The target is a bacterial 4Fe-4S ferredoxin-type domain-containing protein.

Target sequence: MTKILKAKFPEKCIGCELCILEMQRQINKIGFEGSVIRVLKKPRMNTDGADGLEYSIVLDPQINKFDIKKIKEICPTQVFTIEDQENGLIG

Starting binder sequence: SEEREVYRILGDREAAREIVRGARRFIEEDASAARIVMSVSKKYGISLERTGKAFVRAYDVIMAQ

This is the structural model for those sequences.
Amino acid sequence: MTKILKAKFPEKCIGCELCILEMQRQINKIGFEGSVIRVLKKPRMNTDGADGLEYSIVLDPQINKFDIKKIKEICPTQVFTIEDQENGLIG
Amino acid sequence: SEEREVYRILGDREAAREIVRGARRFIEEDASAARIVMSVSKKYGISLERTGKAFVRAYDVIMAQ
Repeated sequence: MTKILKAKFPEKCIGCELCILEMQRQINKIGFEGSVIRVLKKPRMNTDGADGLEYSIVLDPQINKFDIKKIKEICPTQVFTIEDQENGLIG
Repeated sequence: SEEREVYRILGDREAAREIVRGARRFIEEDASAARIVMSVSKKYGISLERTGKAFVRAYDVIMAQ
């Protein structure tokens, strides 16, 4: 069973970027190159759009190499969950 | 200084001091950044968005020493 981080409640995101801060702290510690979290503010014209979200959160799959518990916990509005990724190919 | 950079974001001197102090505790003692940001936001009536960004800036300035 592999634990994965998901932005399950993106509607709770307030744009504070604390998740990016925790990512940066871990990058400094483990020497990872690049970024694994992006927070993008949607244009206001899309507030009546299909999903109604103010912010878009993009997670690179390599985020699961990080301490994802700390990333989940740093979010003050609990946008993230840690879930099991089942390997259903073998069952 | 850290406080000056954070003051530029928050517009409140005491809030800036608390955020810088909180960022140092986060770095040194693994204090909860979420709790610090929420507490300062509520205490000074500053949005969570601005307060969180101020915390991030404080962290960046401290780490750049």

All structures and effects on binding described here come from computation, not from experiment.

## Variant 1: M38K + V56I

In the starting binder, Met38 in helix 3 rests against the target's Pro76, and Val56 in helix 4 lies against the target's Leu18 and Leu21. With M38K + V56I, the design is expected to be a stronger binder, and it becomes the running best.

Lys38 keeps the contact with Pro76. Ile56 keeps both leucines and also reaches the target's Glu17, so its extra carbon may fill this patch more completely. Because the mutations arrive together, this variant alone cannot assign the gain to either.

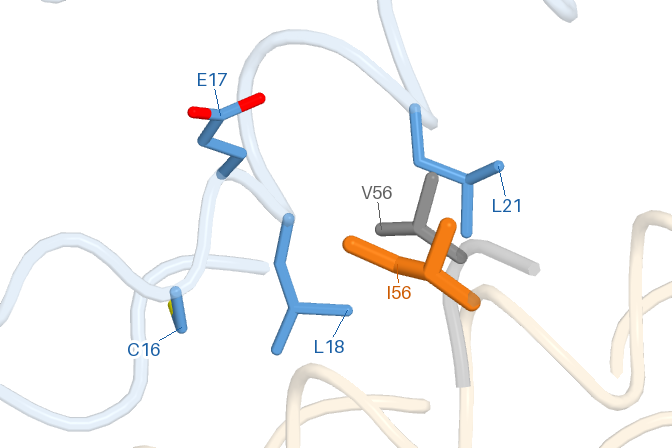
V56I beside the target's Cys16, Glu17, Leu18 and Leu21, with the old side chain in gray, the new one in orange and target residues in blue. Here and below, any dashes link polar atoms that lie close in one sampled model; the description keeps to bonds found in a majority of the models.

## Variant 2: V61I

V61I lengthens a helix 4 valine that has no lasting contact with the target. Predicted binding is essentially unchanged, and the running best keeps Val61. Ile61 makes no lasting contact either, so the added carbon probably has nothing to interact with on the target.

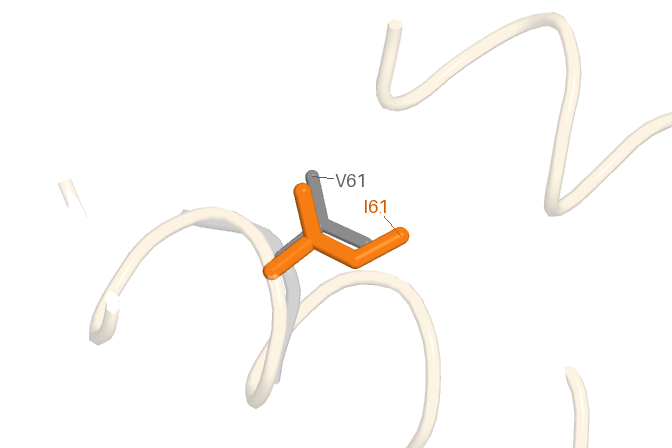
V61I, with no target residue near enough to be drawn.

## Variant 3: E49L

In the running best, Glu49 of helix 4 only grazes the target's Ile14, Cys16 and Tyr55. E49L replaces its acidic side chain with a hydrocarbon. The result is expected to be a stronger binder and is carried forward.

Leu49 settles against Ile14 and Cys16 in a target loop, although the binder's neighboring Leu48 loses its contact with Ile14. A carboxylate is costly to strip of water near nonpolar groups, so an uncharged residue probably approaches this loop more easily.

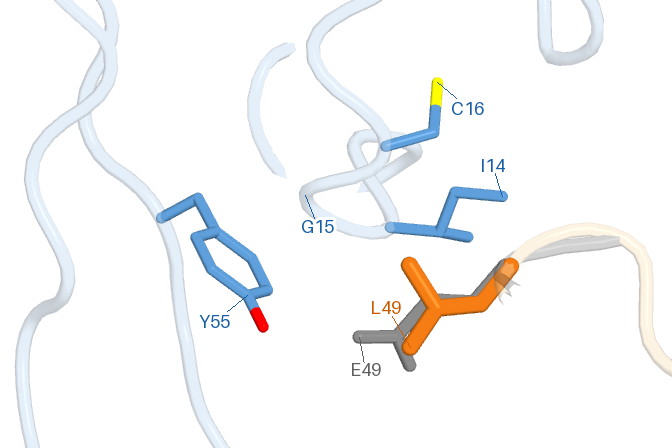
E49L with the target's Ile14, Gly15, Cys16 and Tyr55.

## Variant 4: L49H

L49H changes the same position, exchanging the leucine that lies against the target's Ile14 and Cys16 for histidine. The prediction is a stronger binder, which takes over as the running best.

His49 forms a hydrogen bond to the backbone of Ile14. Elsewhere, the binder's Leu48 regains Ile14, and its Ala34 comes into contact with the target's Pro76. Loops often leave backbone groups free to pair, and histidine may suit this one by offering a polar partner without glutamate's negative charge. The contacts gained elsewhere could also contribute.

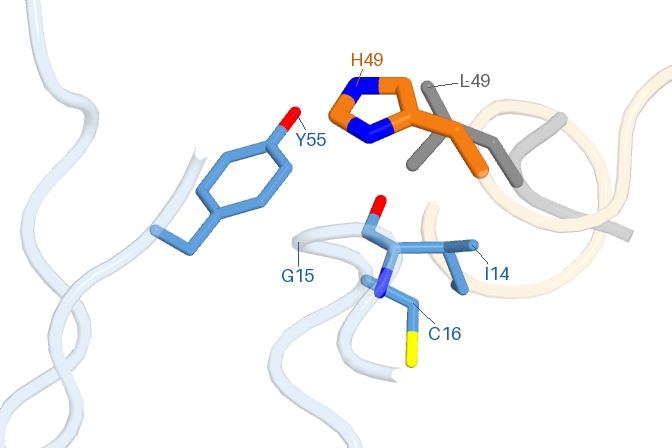
L49H alongside Ile14, Gly15, Cys16 and Tyr55 of the target.

## Variant 5: Y59L

Tyr59, in binder helix 4, leans on Leu21 in a target helix. Y59L puts a shorter, aliphatic side chain there. This variant is expected to be a much weaker binder, so Tyr59 stays.

The complex can no longer be modelled reliably, which leaves the contacts of Leu59 unknown. One plausible reading is that leucine lacks the reach and broad face with which the ring covers Leu21.

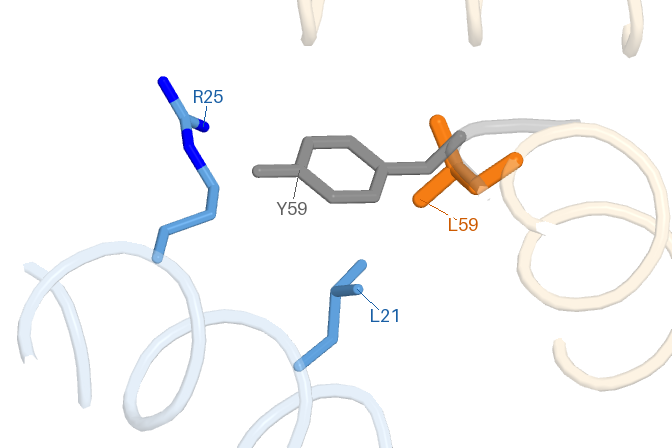
Y59L near the target's Leu21 and Arg25.

## Variant 6: I27Y

I27Y introduces an aromatic ring in helix 2, where Ile27 only brushes the target's Arg25. The variant is expected to bind about as well as the running best and is not adopted.

Tyr27 is just as marginal in its contact with Arg25, while the binder's Ala34 loses touch with the target's Pro76. Position 27 appears to lie at the rim, where the larger side chain adds little.

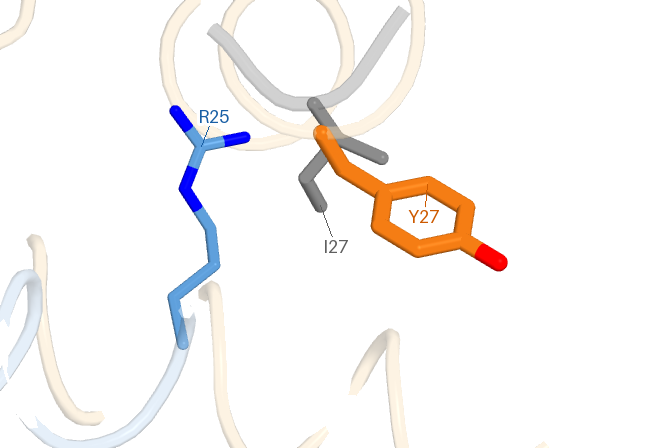
I27Y and the target's Arg25.

## Variant 7: K53M

Lys53 in helix 4 lies against the target's Cys16 and forms a salt bridge with its Glu17. K53M keeps a long, flexible side chain but removes the charge. A weaker binder is expected, and the running best retains lysine.

Met53 has no salt bridge and only skims Cys16. Lysine probably does double duty here, with its hydrocarbon stem covering Cys16 while its charged tip pairs with Glu17.

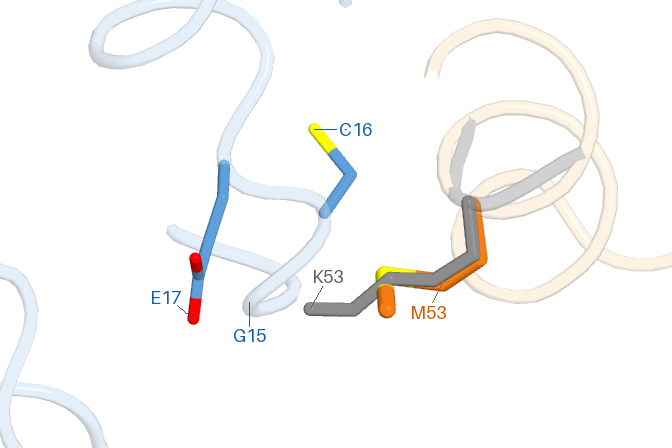
K53M beside the target's Gly15, Cys16 and Glu17.

## Variant 8: L48Y

L48Y enlarges the helix 4 leucine that sits against the target's Ile14. The design is expected to be a far weaker binder and is set aside.

No dependable bound arrangement emerges, so any explanation is tentative. The space around Leu48 may be too tight for a long, rigid ring, or may offer no partner for a buried hydroxyl.

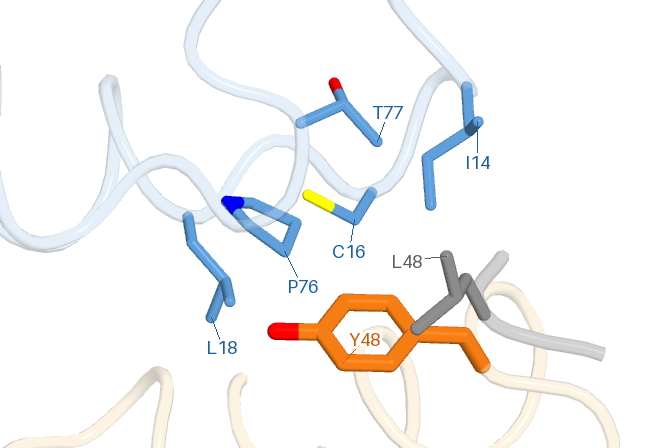
L48Y among the target's Ile14, Cys16, Leu18, Pro76 and Thr77.

## Variant 9: F26V

Phe26 in helix 2 presses against the target's Arg25 and Ile74 and also makes a backbone hydrogen bond to Arg25. F26V trades its ring for a small branched group. The predicted result is a much weaker binder, and Phe26 remains.

Val26 preserves the backbone hydrogen bond but loses the packing against Arg25 and Ile74. This suggests that much of the position's value comes from a side chain large enough to reach those residues.

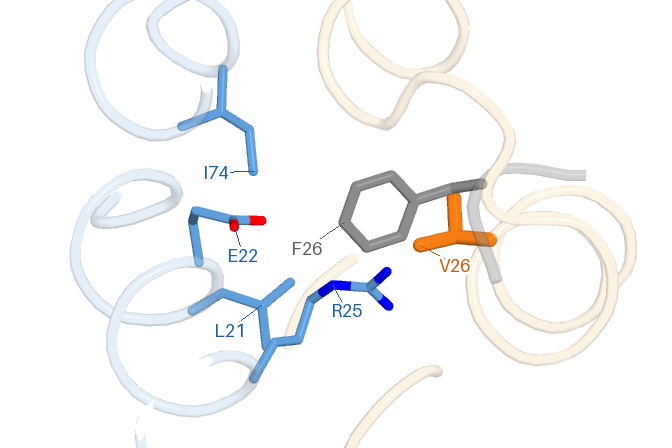
F26V with the target's Leu21, Glu22, Arg25 and Ile74.

## Variant 10: F26W + I56Y

F26W + I56Y enlarges both Phe26, which contacts the target's Arg25 and Ile74, and Ile56, which contacts its Glu17, Leu18 and Leu21. Together the mutations are expected to give a weaker binder, and neither is kept.

Trp26 holds the old contacts and adds the target's Leu21 and Glu22. Tyr56 keeps Glu17 and Leu21 but exchanges the target's Leu18 for Ile20. The binder's Tyr59 gains a hydrogen bond to the target's Asn28, while its Ala34 loses the target's Pro76. New contacts need not mean a better fit. Crowding or the lost Leu18 contact could be responsible, and the effects of the two mutations cannot be separated.

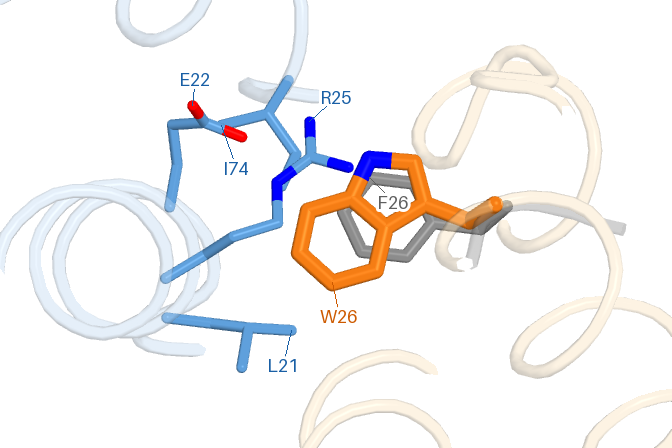
F26W facing Leu21, Glu22, Arg25 and Ile74 of the target.

## Variant 11: K53W

K53W places a bulky indole where Lys53 contacts the target's Cys16 and pairs with its Glu17. Compared with the running best, this is expected to be a far weaker binder, so it is dropped.

Trp53 still lies against Cys16 and makes a hydrogen bond to the backbone of the target's Gly15, and the binder's Phe26 picks up the target's Leu21. These gains apparently do not replace the salt bridge. The contacts leave the size of the loss unexplained, though the ring may be awkward to accommodate.

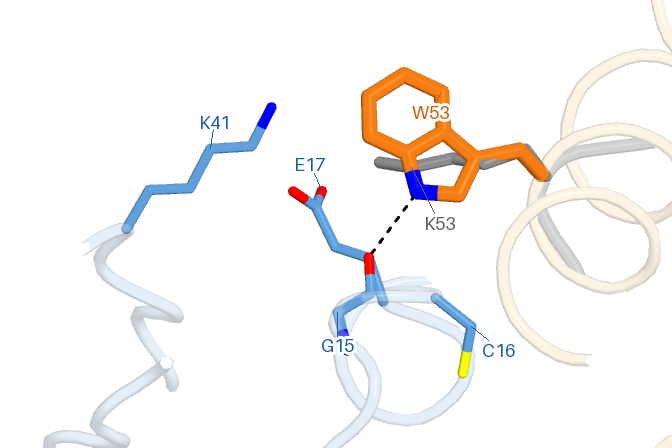
K53W near the target's Gly15, Cys16, Glu17 and Lys41.

## Variant 12: K53L

With K53L, a compact hydrophobic residue replaces the lysine that engages the target's Cys16 and Glu17. The expectation is a weaker binder, leaving the running best unchanged.

Leu53 makes only glancing contact with the target's Gly15 and Cys16, although the binder's Phe26 again gains the target's Leu21. Methionine, tryptophan and leucine differ in shape, yet all give up the salt bridge, which points to the positive charge as the feature that matters.

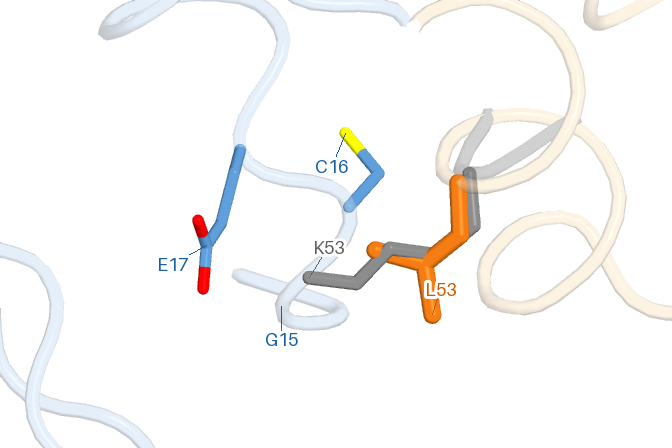
K53L with Gly15, Cys16 and Glu17 of the target.

## Variant 13: G52L

Gly52 in helix 4 lightly touches the target's Cys16 and Leu18, and G52L gives it a sizable side chain. A much weaker binder is predicted, so glycine stays.

The placement of this variant on the target is too uncertain to read contacts from. Glycine probably lets the helix approach closely, and leucine would collide with the target. Sparse contact does not always mean there is room to fill.

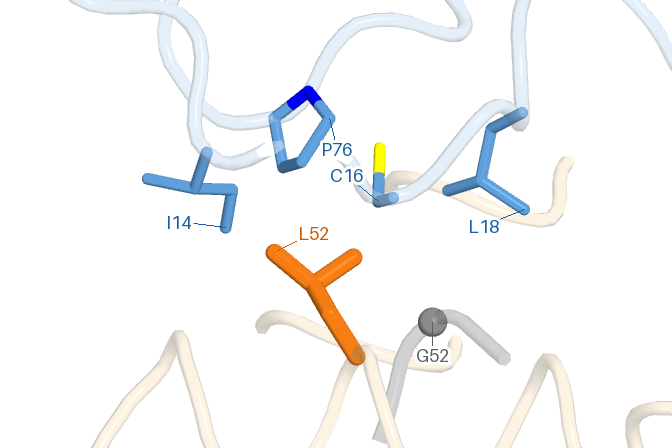
G52L among the target's Ile14, Cys16, Leu18 and Pro76.

## Variant 14: I56V

I56V restores the starting residue where Ile56 meets the target's Glu17, Leu18 and Leu21. The reversion is expected to be a weaker binder, and Ile56 is retained.

Val56 keeps the leucines but no longer reaches Glu17. The binder's Val37 also loses Leu18, while its Phe26 gains Leu21. This variant isolates position 56 and supports the idea that isoleucine's extra carbon improves the fit, at least in the present background.

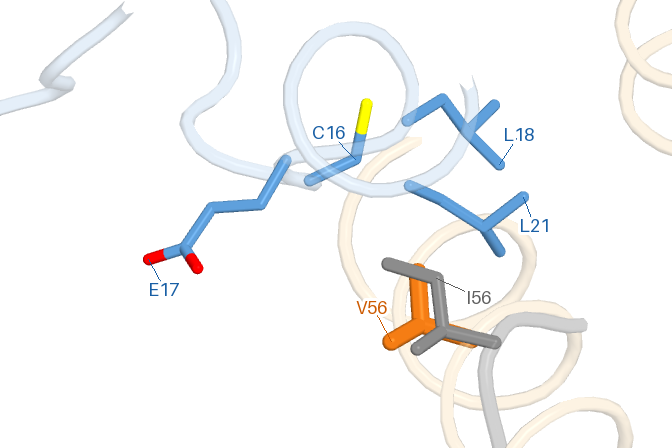
I56V beside the target's Cys16, Glu17, Leu18 and Leu21.

## Variant 15: K38N

Lys38 in helix 3 rests on the target's Pro76, and K38N makes it shorter and neutral. The variant is expected to be neither a stronger nor a weaker binder, so the running best keeps Lys38.

Asn38 stays against Pro76 and adds a hydrogen bond to its backbone, while the binder's Ala34 loses that proline. These changes may offset each other, and a positive charge seems unnecessary here.

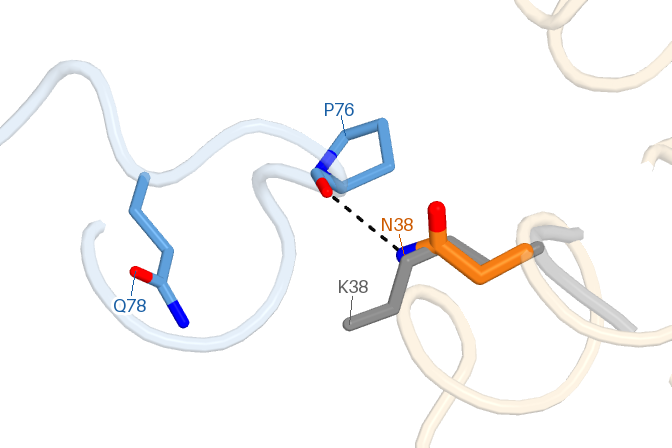
K38N next to the target's Pro76 and Gln78.

## Variant 16: L48A

L48A trims the helix 4 leucine that contacts the target's Ile14 down to a methyl group. This is expected to make a weaker binder and is not carried forward.

Ala48 only brushes the target's Ile14 and Cys16, probably leaving a gap. Taken with L48Y, the result suggests a size window in which alanine is too small, tyrosine too large and leucine a good match.

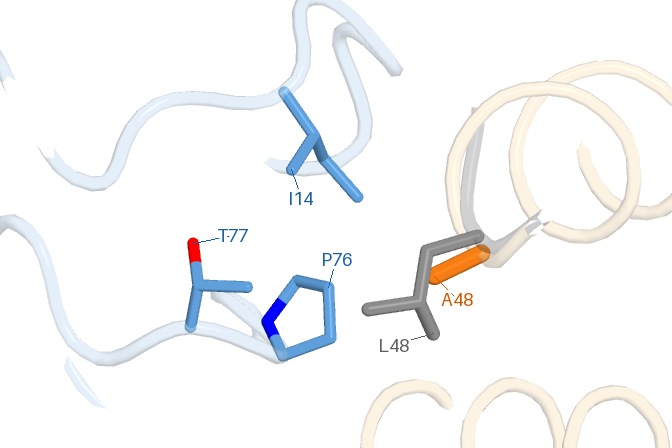
L48A with the target's Ile14, Pro76 and Thr77.

## Variant 17: F26Y

F26Y adds a hydroxyl to the helix 2 ring that lies against the target's Arg25 and Ile74. Expected binding stays about level, and the running best keeps Phe26.

Tyr26 preserves those contacts and the backbone hydrogen bond to Arg25. It also reaches the target's Leu21 and forms a hydrogen bond with its Glu22, while the binder's Ala34 loses the target's Pro76. The ring probably does the main work, and the new hydrogen bond may do little more than replace bonds to water.

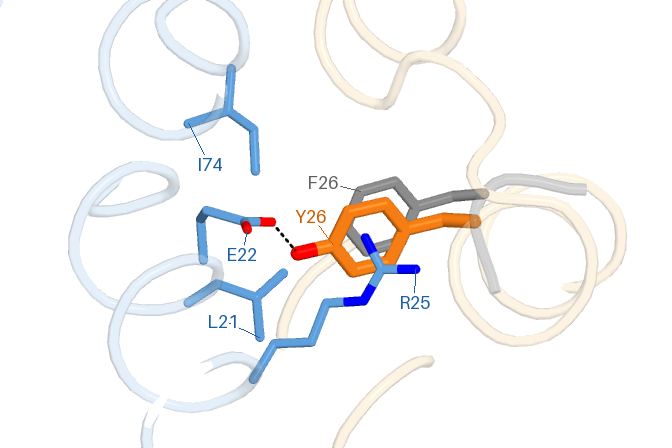
F26Y alongside the target's Leu21, Glu22, Arg25 and Ile74.

## The overall best and what the target favors

The overall best is variant 4, which differs from the start by M38K + E49H + V56I. It is expected to be a much stronger binder than the starting design, and its interface is modelled with confidence.

Final binder sequence: SEEREVYRILGDREAAREIVRGARRFIEEDASAARIVKSVSKKYGISLHRTGKAFIRAYDVIMAQ

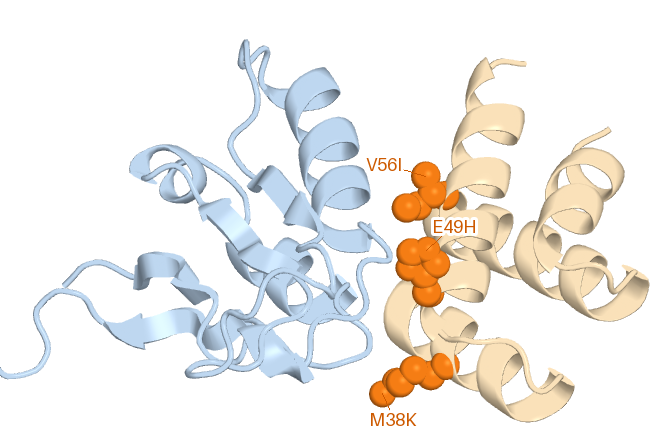
The whole final complex, with the target in pale blue, the binder in pale orange and the side chains that differ from the start as orange spheres.

The predictions favor a largely hydrophobic interface built from side chains of closely matched size. Binder helix 4 covers the target's Leu18 and Leu21 with Phe55 and Ile56, and Tyr59 adds to the cover on Leu21. Isoleucine is preferred to valine at 56, and tyrosine is strongly preferred to leucine at 59. Binder position 26 calls for an aromatic ring, phenylalanine or tyrosine, against the target's Arg25 and Ile74.

Along the target loop from Ile14 to Glu17, the favored binder has a medium-sized hydrophobic residue at 48, a histidine that bonds to the loop backbone at 49, glycine at 52, and a lysine at 53 to pair with Glu17. The modelled interface also includes salt bridges from the binder's Asp30 to the target's Arg25 and Lys70, and contacts from the binder's Ala33, Ala34 and Val37 across the target's Ile74, Pro76 and Leu18. Like Phe55, these binder residues are never varied, so their preferences remain untested.

Binder positions 27, 38 and 61 tolerate the substitutions tried. The predictions argue against adding bulk at 48 or 52, shrinking 26, 48, 56 or 59, enlarging 26 and 56 together, keeping glutamate at 49, and removing the positive charge at 53.